A methionine sits in a loop of this target, with basic side chains around it. It offers a binder a greasy foothold among positive charges. The target is methylmalonyl-CoA epimerase from candidate division TA06 bacterium, and the binder is a nanobody, a single antibody domain that reaches its target mainly through three loops, CDR1 to CDR3. Every structure and every binding effect described here is computed, not measured.

Target sequence: MIREMDHIGIAVENIEKAIETYTRLFGVTVDHREELSERSLEVAFLKVGDVMLELICPTSEESIVHKFLENKGEGLHHLCFKTDNVEETVQELKNQSFRLAQMPAKGAHGRIVAFLHPRDCHGVLIELAQEA

Starting nanobody: QVKLEESGGGSVQTGGSLRLTCAASGRTSSIGAMGWFRQAPGKEREFVSGIIIADGFAGYADSVKGRFTISRDNAKNTVDLQMNSLKPEDTAIYYCAALDFPGVSDEPDLYDYWGQGTQVTVSS

Residues are numbered sequentially along each chain, not by an antibody scheme. The methionine is the target's Met103, and the binder's framework residue Phe47 lies against it. In CDR2, the binder's Asp55 forms a salt bridge with the target's Arg39, and Phe57 covers Arg39 and Ala105. CDR3 does most of the remaining work: Phe101 and Pro102 make greasy contacts, Val104 pairs with the target's backbone, Asp106 and Glu107 form salt bridges with Lys94, and Leu110 rests on Arg99 and His117. Each round is compared with the reference, the best design so far, which at the outset is the starting nanobody.

Round 1: Phe101Ser

The Phe101Ser substitution in CDR3 scores far below the reference in the predictions, so the reference stays. Phe101 lies against the target's Ala101, Pro118 and Leu125. For Ser101 the model finds no placement it trusts. A likely reason is that serine is too small and polar to replace that greasy contact.

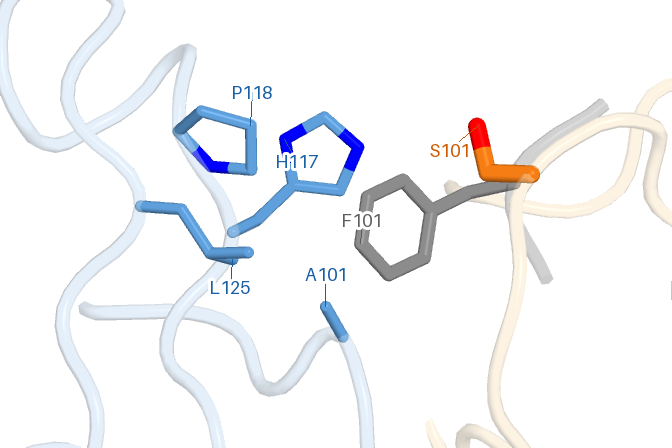
Phe101Ser in close-up, with the old side chain gray, the new one orange, and the target's Ala101, His117, Pro118 and Leu125 blue. Throughout, dashed lines are the polar contacts of just the one model drawn; some don't hold up in repeat predictions, and the text doesn't count them.

Round 2: Phe101Leu

With Phe101Leu, predicted affinity is far lower, and the reference is kept. Leucine is greasy like phenylalanine, yet the model cannot settle it against Ala101, Pro118 and Leu125. Greasiness alone may not be enough here; side-chain shape may matter too.

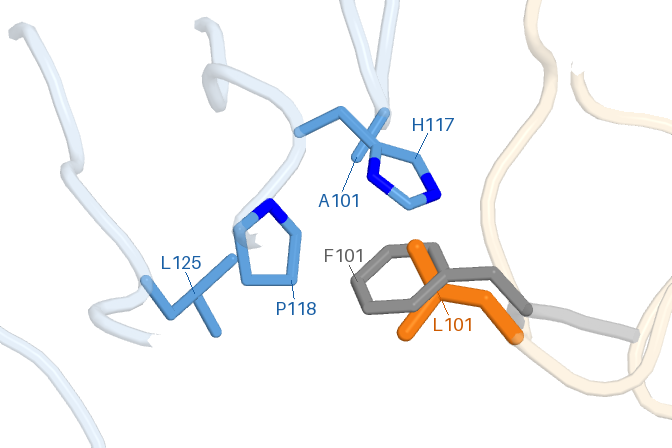
Phe101Leu beside the target's Ala101, His117, Pro118 and Leu125.

Round 3: Ile52Gln/Phe101Leu

This pair is far less likely to bind than the reference, by the model, and is not carried forward. Ile52, in CDR2, makes only slight contact with the target's Arg39, Ile64 and Gln102. Neither new residue gets a reliable placement. Phe101Leu does as badly alone, so the round says little about Gln52.

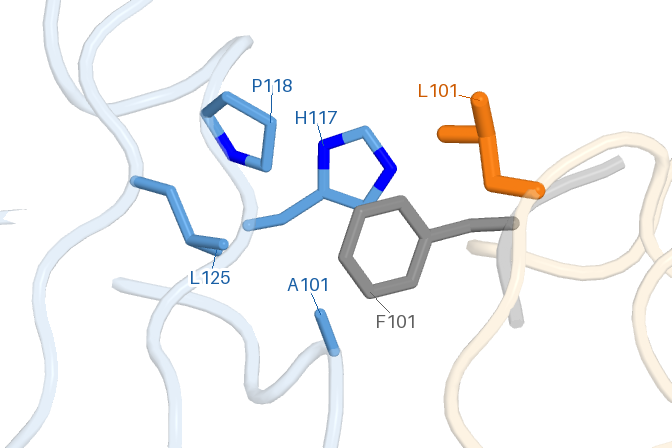
Phe101Leu laid onto the earlier design's pose, near the target's Ala101, His117, Pro118 and Leu125.

Round 4: Ser29Pro/Asp55Asn/Phe101His/Asp109His

The four substitutions together score far below the reference in the predictions, and it remains in place. Asp55 bridges to Arg39 and pairs backbone to backbone with Glu62, while Phe101 holds its greasy contacts. Ser29 in CDR1 and Asp109 in CDR3 only graze Lys67 and Arg99. No new contact can be read with confidence. One plausible cost is charge, since asparagine cannot form a salt bridge with Arg39, but the round does not separate the four.

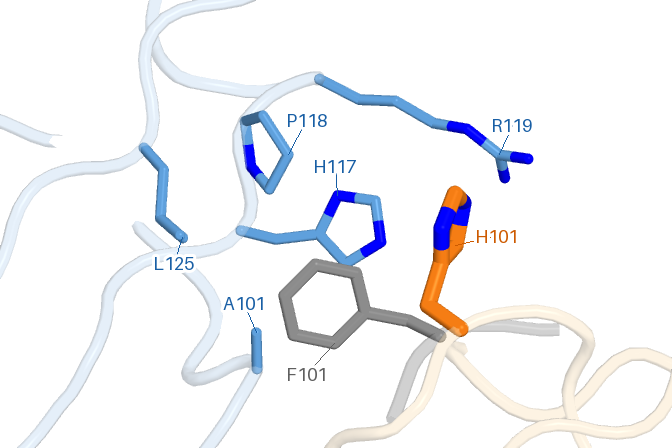
Phe101His laid onto the earlier design's pose, near the target's Ala101, His117, Pro118, Arg119 and Leu125.

Round 5: Ser29Thr/Ser30Thr/Pro102Ser/Gly103Pro

Predicted affinity is far lower with this set, so the reference holds. The two CDR1 serines do little at the interface. In CDR3, Pro102 rests on the target's Ile64, and Gly103 lightly meets Ala101 and Gln102. The model offers no dependable pose for the replacements. Polar Ser102 is probably a poorer partner for Ile64, though its share of the loss is unknown.

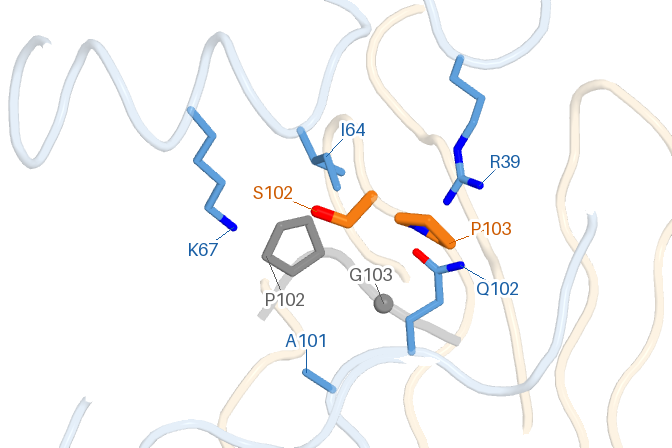
Gly103Pro and Pro102Ser near the target's Arg39, Ile64, Lys67, Ala101 and Gln102.

Round 6: Leu110Ser

The Leu110Ser substitution in CDR3 scores above the reference in the predictions and becomes the new reference. Leu110 lies over Arg99 and His117; Ser110 instead hydrogen-bonds to the backbone of Leu100. Nearby, Glu107 gains a hydrogen bond to that same backbone and contact with Lys94, while Val104 loses its contact with Met103. The smaller side chain may simply fit this spot better.

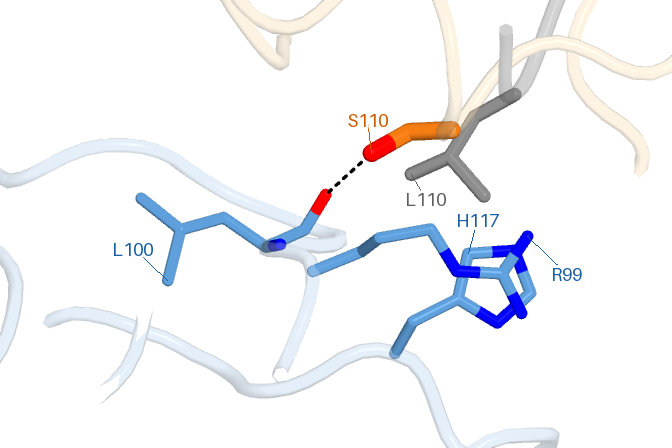
Leu110Ser near the target's Arg99, Leu100 and His117.

Round 7: Ser110Gln

Ser110Gln is far less likely to bind than the reference, by the model, and is dropped. Gln110 touches Arg99, Leu100 and His117 but loses serine's hydrogen bond to the Leu100 backbone. In CDR1, the hydrogen bond from Ser29's backbone to Lys67 also goes. Both side chains are polar, so size is the likelier problem.

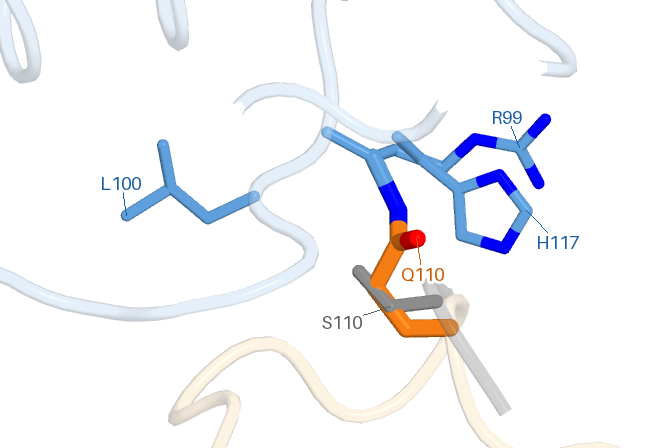
Ser110Gln near the target's Arg99, Leu100 and His117.

Round 8: Ile52Thr/Leu99Ser/Val104Ile/Ser110Leu

This combination scores far below the reference in the predictions, and the reference is unchanged. Val104 pairs with the target's backbone at Gln102 and Met103, and Ser110 bonds to the Leu100 backbone; Ile52 and Leu99 make only light contact. The new side chains have no trustworthy placement. Restoring bulky leucine at 110 probably hurts, as round 6 suggests, but the other three are not isolated.

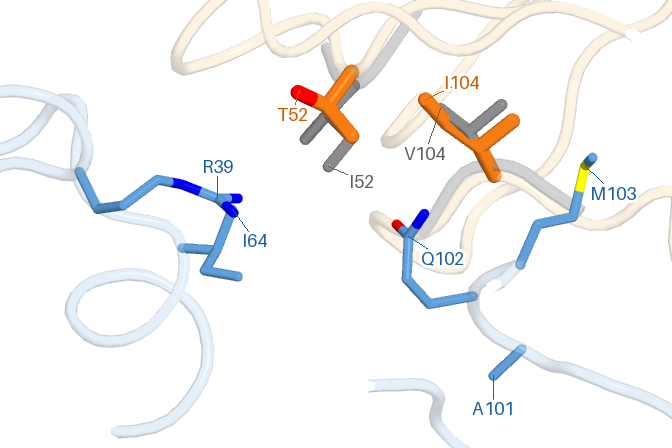
Val104Ile and Ile52Thr near the target's Arg39, Ile64, Ala101, Gln102 and Met103.

Round 9: Ile52Leu/Gly103Leu/Ser105Arg/Asp109Thr

Here predicted affinity is again far lower, and the reference stands. Ser105 hydrogen-bonds to the Leu100 backbone, and Asp109 lies on Arg99 while its own backbone bonds to that residue. None of the replacements is placed reliably. Arg105 brings a large positive charge to an already basic surface, a plausible source of repulsion, though not a proven one.

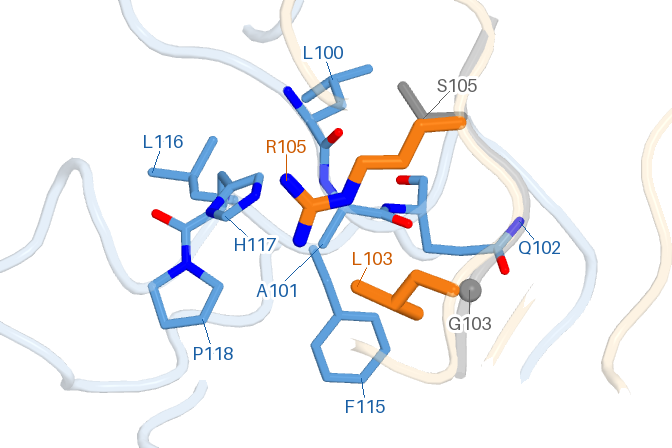
Ser105Arg and Gly103Leu laid onto the earlier design's pose, near the target's Leu100, Ala101, Gln102, Phe115, Leu116, His117 and Pro118.

Round 10: Gly59Asn/Ser110Ala

The pair is more likely to bind than the reference, by the model, and takes its place. In CDR2, Gly59 only brushes Met103, whereas Asn59 hydrogen-bonds to Gln102 and rests on Met103. Ala110 gives up serine's bond to the Leu100 backbone and keeps slight contacts. Val104 gains backbone pairing with Ala101. Asparagine's added polar reach may explain the gain, but the two substitutions were not tested apart.

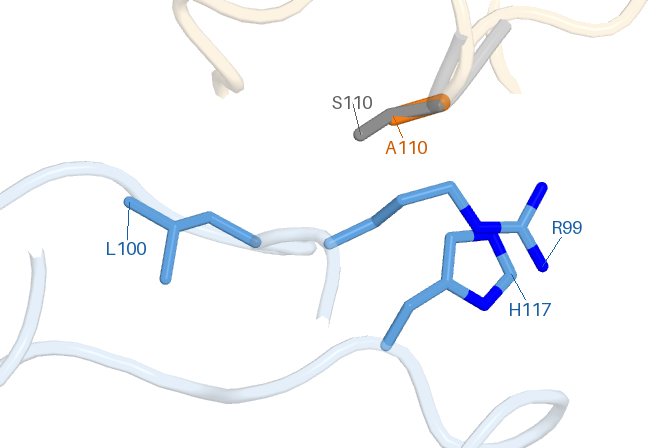
Ser110Ala near the target's Arg99, Leu100 and His117.

Round 11: Leu99Gln/Phe101Ile/Glu107Gln/Ala110Ser

These four CDR3 substitutions score above the reference in the predictions, and the design carrying them becomes the new reference. Gln99 hydrogen-bonds to the Ala101 backbone, where Leu99 made only light contact. Ile101 keeps Ala101 and exchanges Leu125 for Pro118. Gln107 retains glutamate's contacts with Lys94 and Arg99 and its bond to the Leu100 backbone. Ser110 regains its own bond there, and Ser105 now also rests on Leu100. Asp55 loses its backbone pairing with Glu62. The extra polar links may help, but no single substitution can claim the gain.

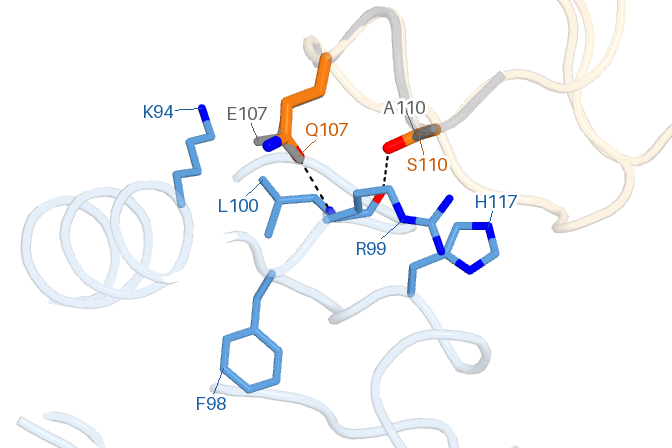
Glu107Gln and Ala110Ser near the target's Lys94, Phe98, Arg99, Leu100 and His117.

Round 12: Ala54His

Predicted affinity is lower with Ala54His in CDR2, so the reference is retained. Ala54 sits against the target's Ile64; His54 moves to Lys67 instead. Gln107 gains a bond to the Phe98 backbone, but Gln99 loses its bond to the Ala101 backbone. Trading a greasy contact for one beside a positive lysine is the likely weakness.

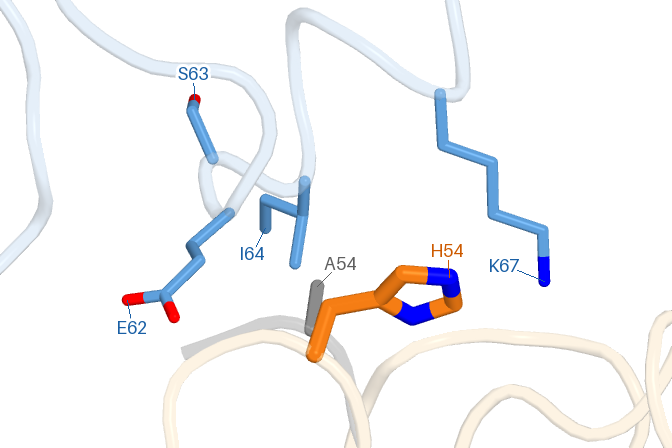
Ala54His near the target's Glu62, Ser63, Ile64 and Lys67.

Round 13: Gly103Ala/Ser105Asn/Asp106Ile/Ser110Gly

By the model, this CDR3 set is far less likely to bind than the reference, which stays. Asp106 bridges to Lys94 and touches Met103, Ser105 and Ser110 both bond to the Leu100 backbone, and Gly103 makes light contact. The replacements cannot be placed with confidence. Uncharged Ile106 cannot answer Lys94, which probably costs something, but the blame remains shared.

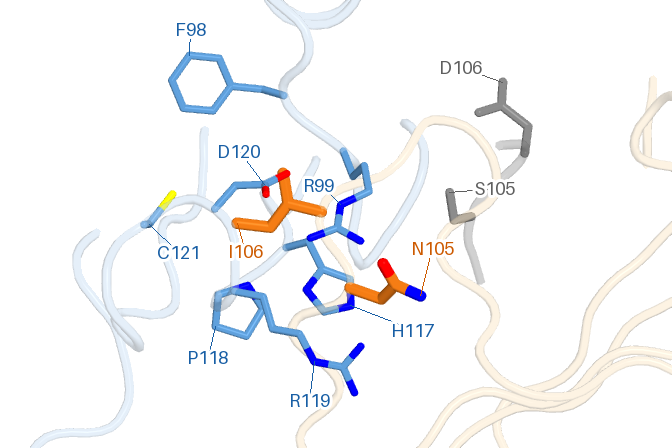
Ser105Asn and Asp106Ile laid onto the earlier design's pose, near the target's Phe98, Arg99, His117, Pro118, Arg119, Asp120 and Cys121.

Round 14: Pro102Phe/Asp106Gln/Ser110Asp/Asp112Leu

This group scores far below the reference in the predictions and is set aside. Pro102 rests on Ile64, Ser110 bonds to the Leu100 backbone, and Asp106 and Asp112 form salt bridges with Lys94 and Arg119. The predicted pose is too uncertain to show what replaces them. Removing two acids that face basic residues is a reasonable suspect, not an isolated cause.

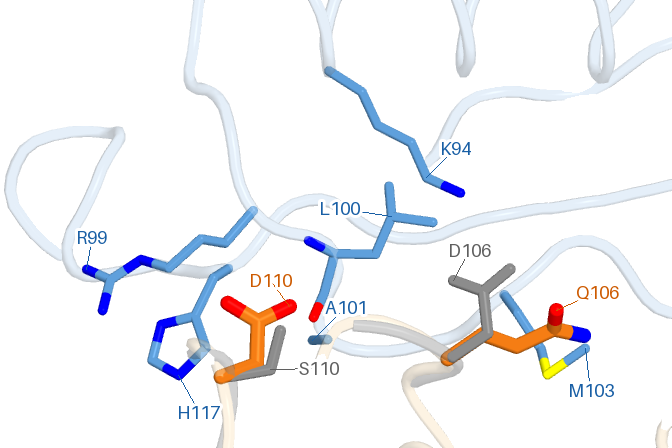
Asp106Gln and Ser110Asp laid onto the earlier design's pose, near the target's Lys94, Arg99, Leu100, Ala101, Met103 and His117.

Round 15: Gln107Tyr

With Gln107Tyr in CDR3, predicted affinity is lower, and the reference does not change. Gln107 lies along Lys94 and Arg99 and bonds to the Leu100 backbone. Tyr107 keeps only Arg99. The bulkier aromatic ring seems a poor substitute for glutamine's slim, polar side chain.

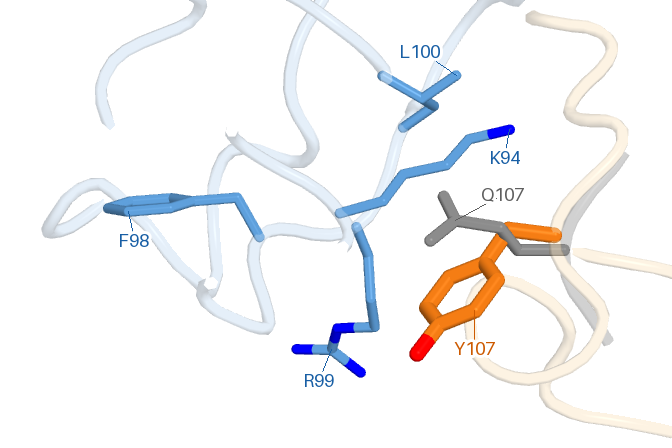
Gln107Tyr near the target's Lys94, Phe98, Arg99 and Leu100.

Round 16: Phe57Tyr/Val104Ile/Asp106Ser/Ser110Ile

The model rates this set far less likely to bind, and the reference stands. Tyr57 and Ile104 keep the contacts of the residues they replace. Ser106, however, loses the salt bridge with Lys94, and Ile110 exchanges serine's bond for contact with Arg99 and His117 plus a backbone bond to Arg119. Ser29 and Asp55 gain backbone bonds, while Gln99, Ile101 and Ser105 lose contacts. The missing charge at 106 is a plausible factor, though the substitutions arrive together.

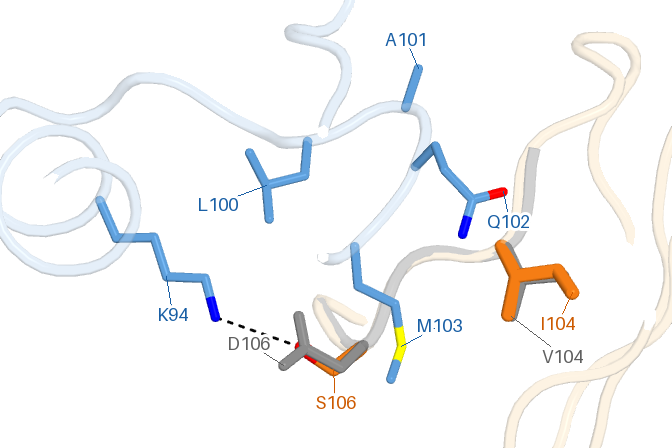
Val104Ile and Asp106Ser near the target's Lys94, Leu100, Ala101, Gln102 and Met103.

What this surface asks for

The best design overall is the one from round 11. It is predicted to bind far better than the starting nanobody, from which it differs by Gly59Asn, Leu99Gln, Phe101Ile, Glu107Gln and Leu110Ser.

Final nanobody: QVKLEESGGGSVQTGGSLRLTCAASGRTSSIGAMGWFRQAPGKEREFVSGIIIADGFANYADSVKGRFTISRDNAKNTVDLQMNSLKPEDTAIYYCAAQDIPGVSDQPDSYDYWGQGTQVTVSS

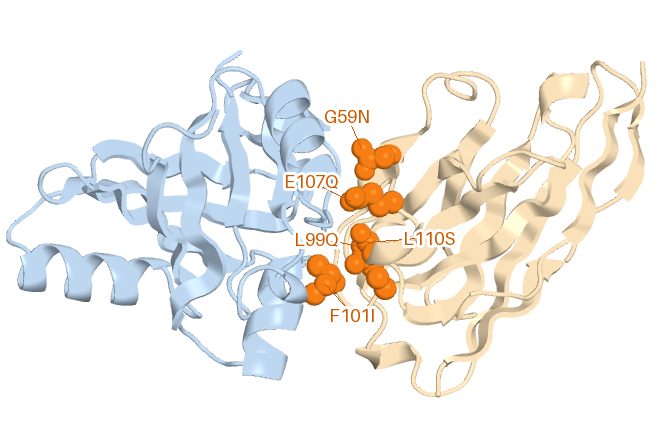
The whole final complex, with the target pale blue, the binder pale orange, and the side chains that differ from the start as orange spheres.

The predictions favor a CDR3 that follows the target's backbone from Arg99 to Met103. Position 110 gives the clearest lesson: serine beats leucine and glutamine in single swaps, and alanine is tolerated alongside Asn59, so a small side chain matters more than its hydrogen bond. Glycine there failed only in company, so it remains unjudged. At 107, glutamine is favored over tyrosine; whether it beats glutamate is untested alone.

Position 101 wants a greasy side chain of the right shape. Serine and leucine failed alone in the starting design, while isoleucine appeared in a later, improved combination. Ala54 suits Ile64 better than histidine does. Asn59 and Gln99 add polar links, but both arrived with other substitutions.

The basic residues make acids attractive: Asp55 for Arg39, Asp106 for Lys94 and Asp112 for Arg119. Every design that replaced one of them fell far behind, always with other changes present, so keeping them is prudent rather than proven. The same caution covers Pro102, Gly103, Val104 and Ser105. What the predictions advise against is bulk at 110, a polar side chain at 101, and replacing several contact residues at once.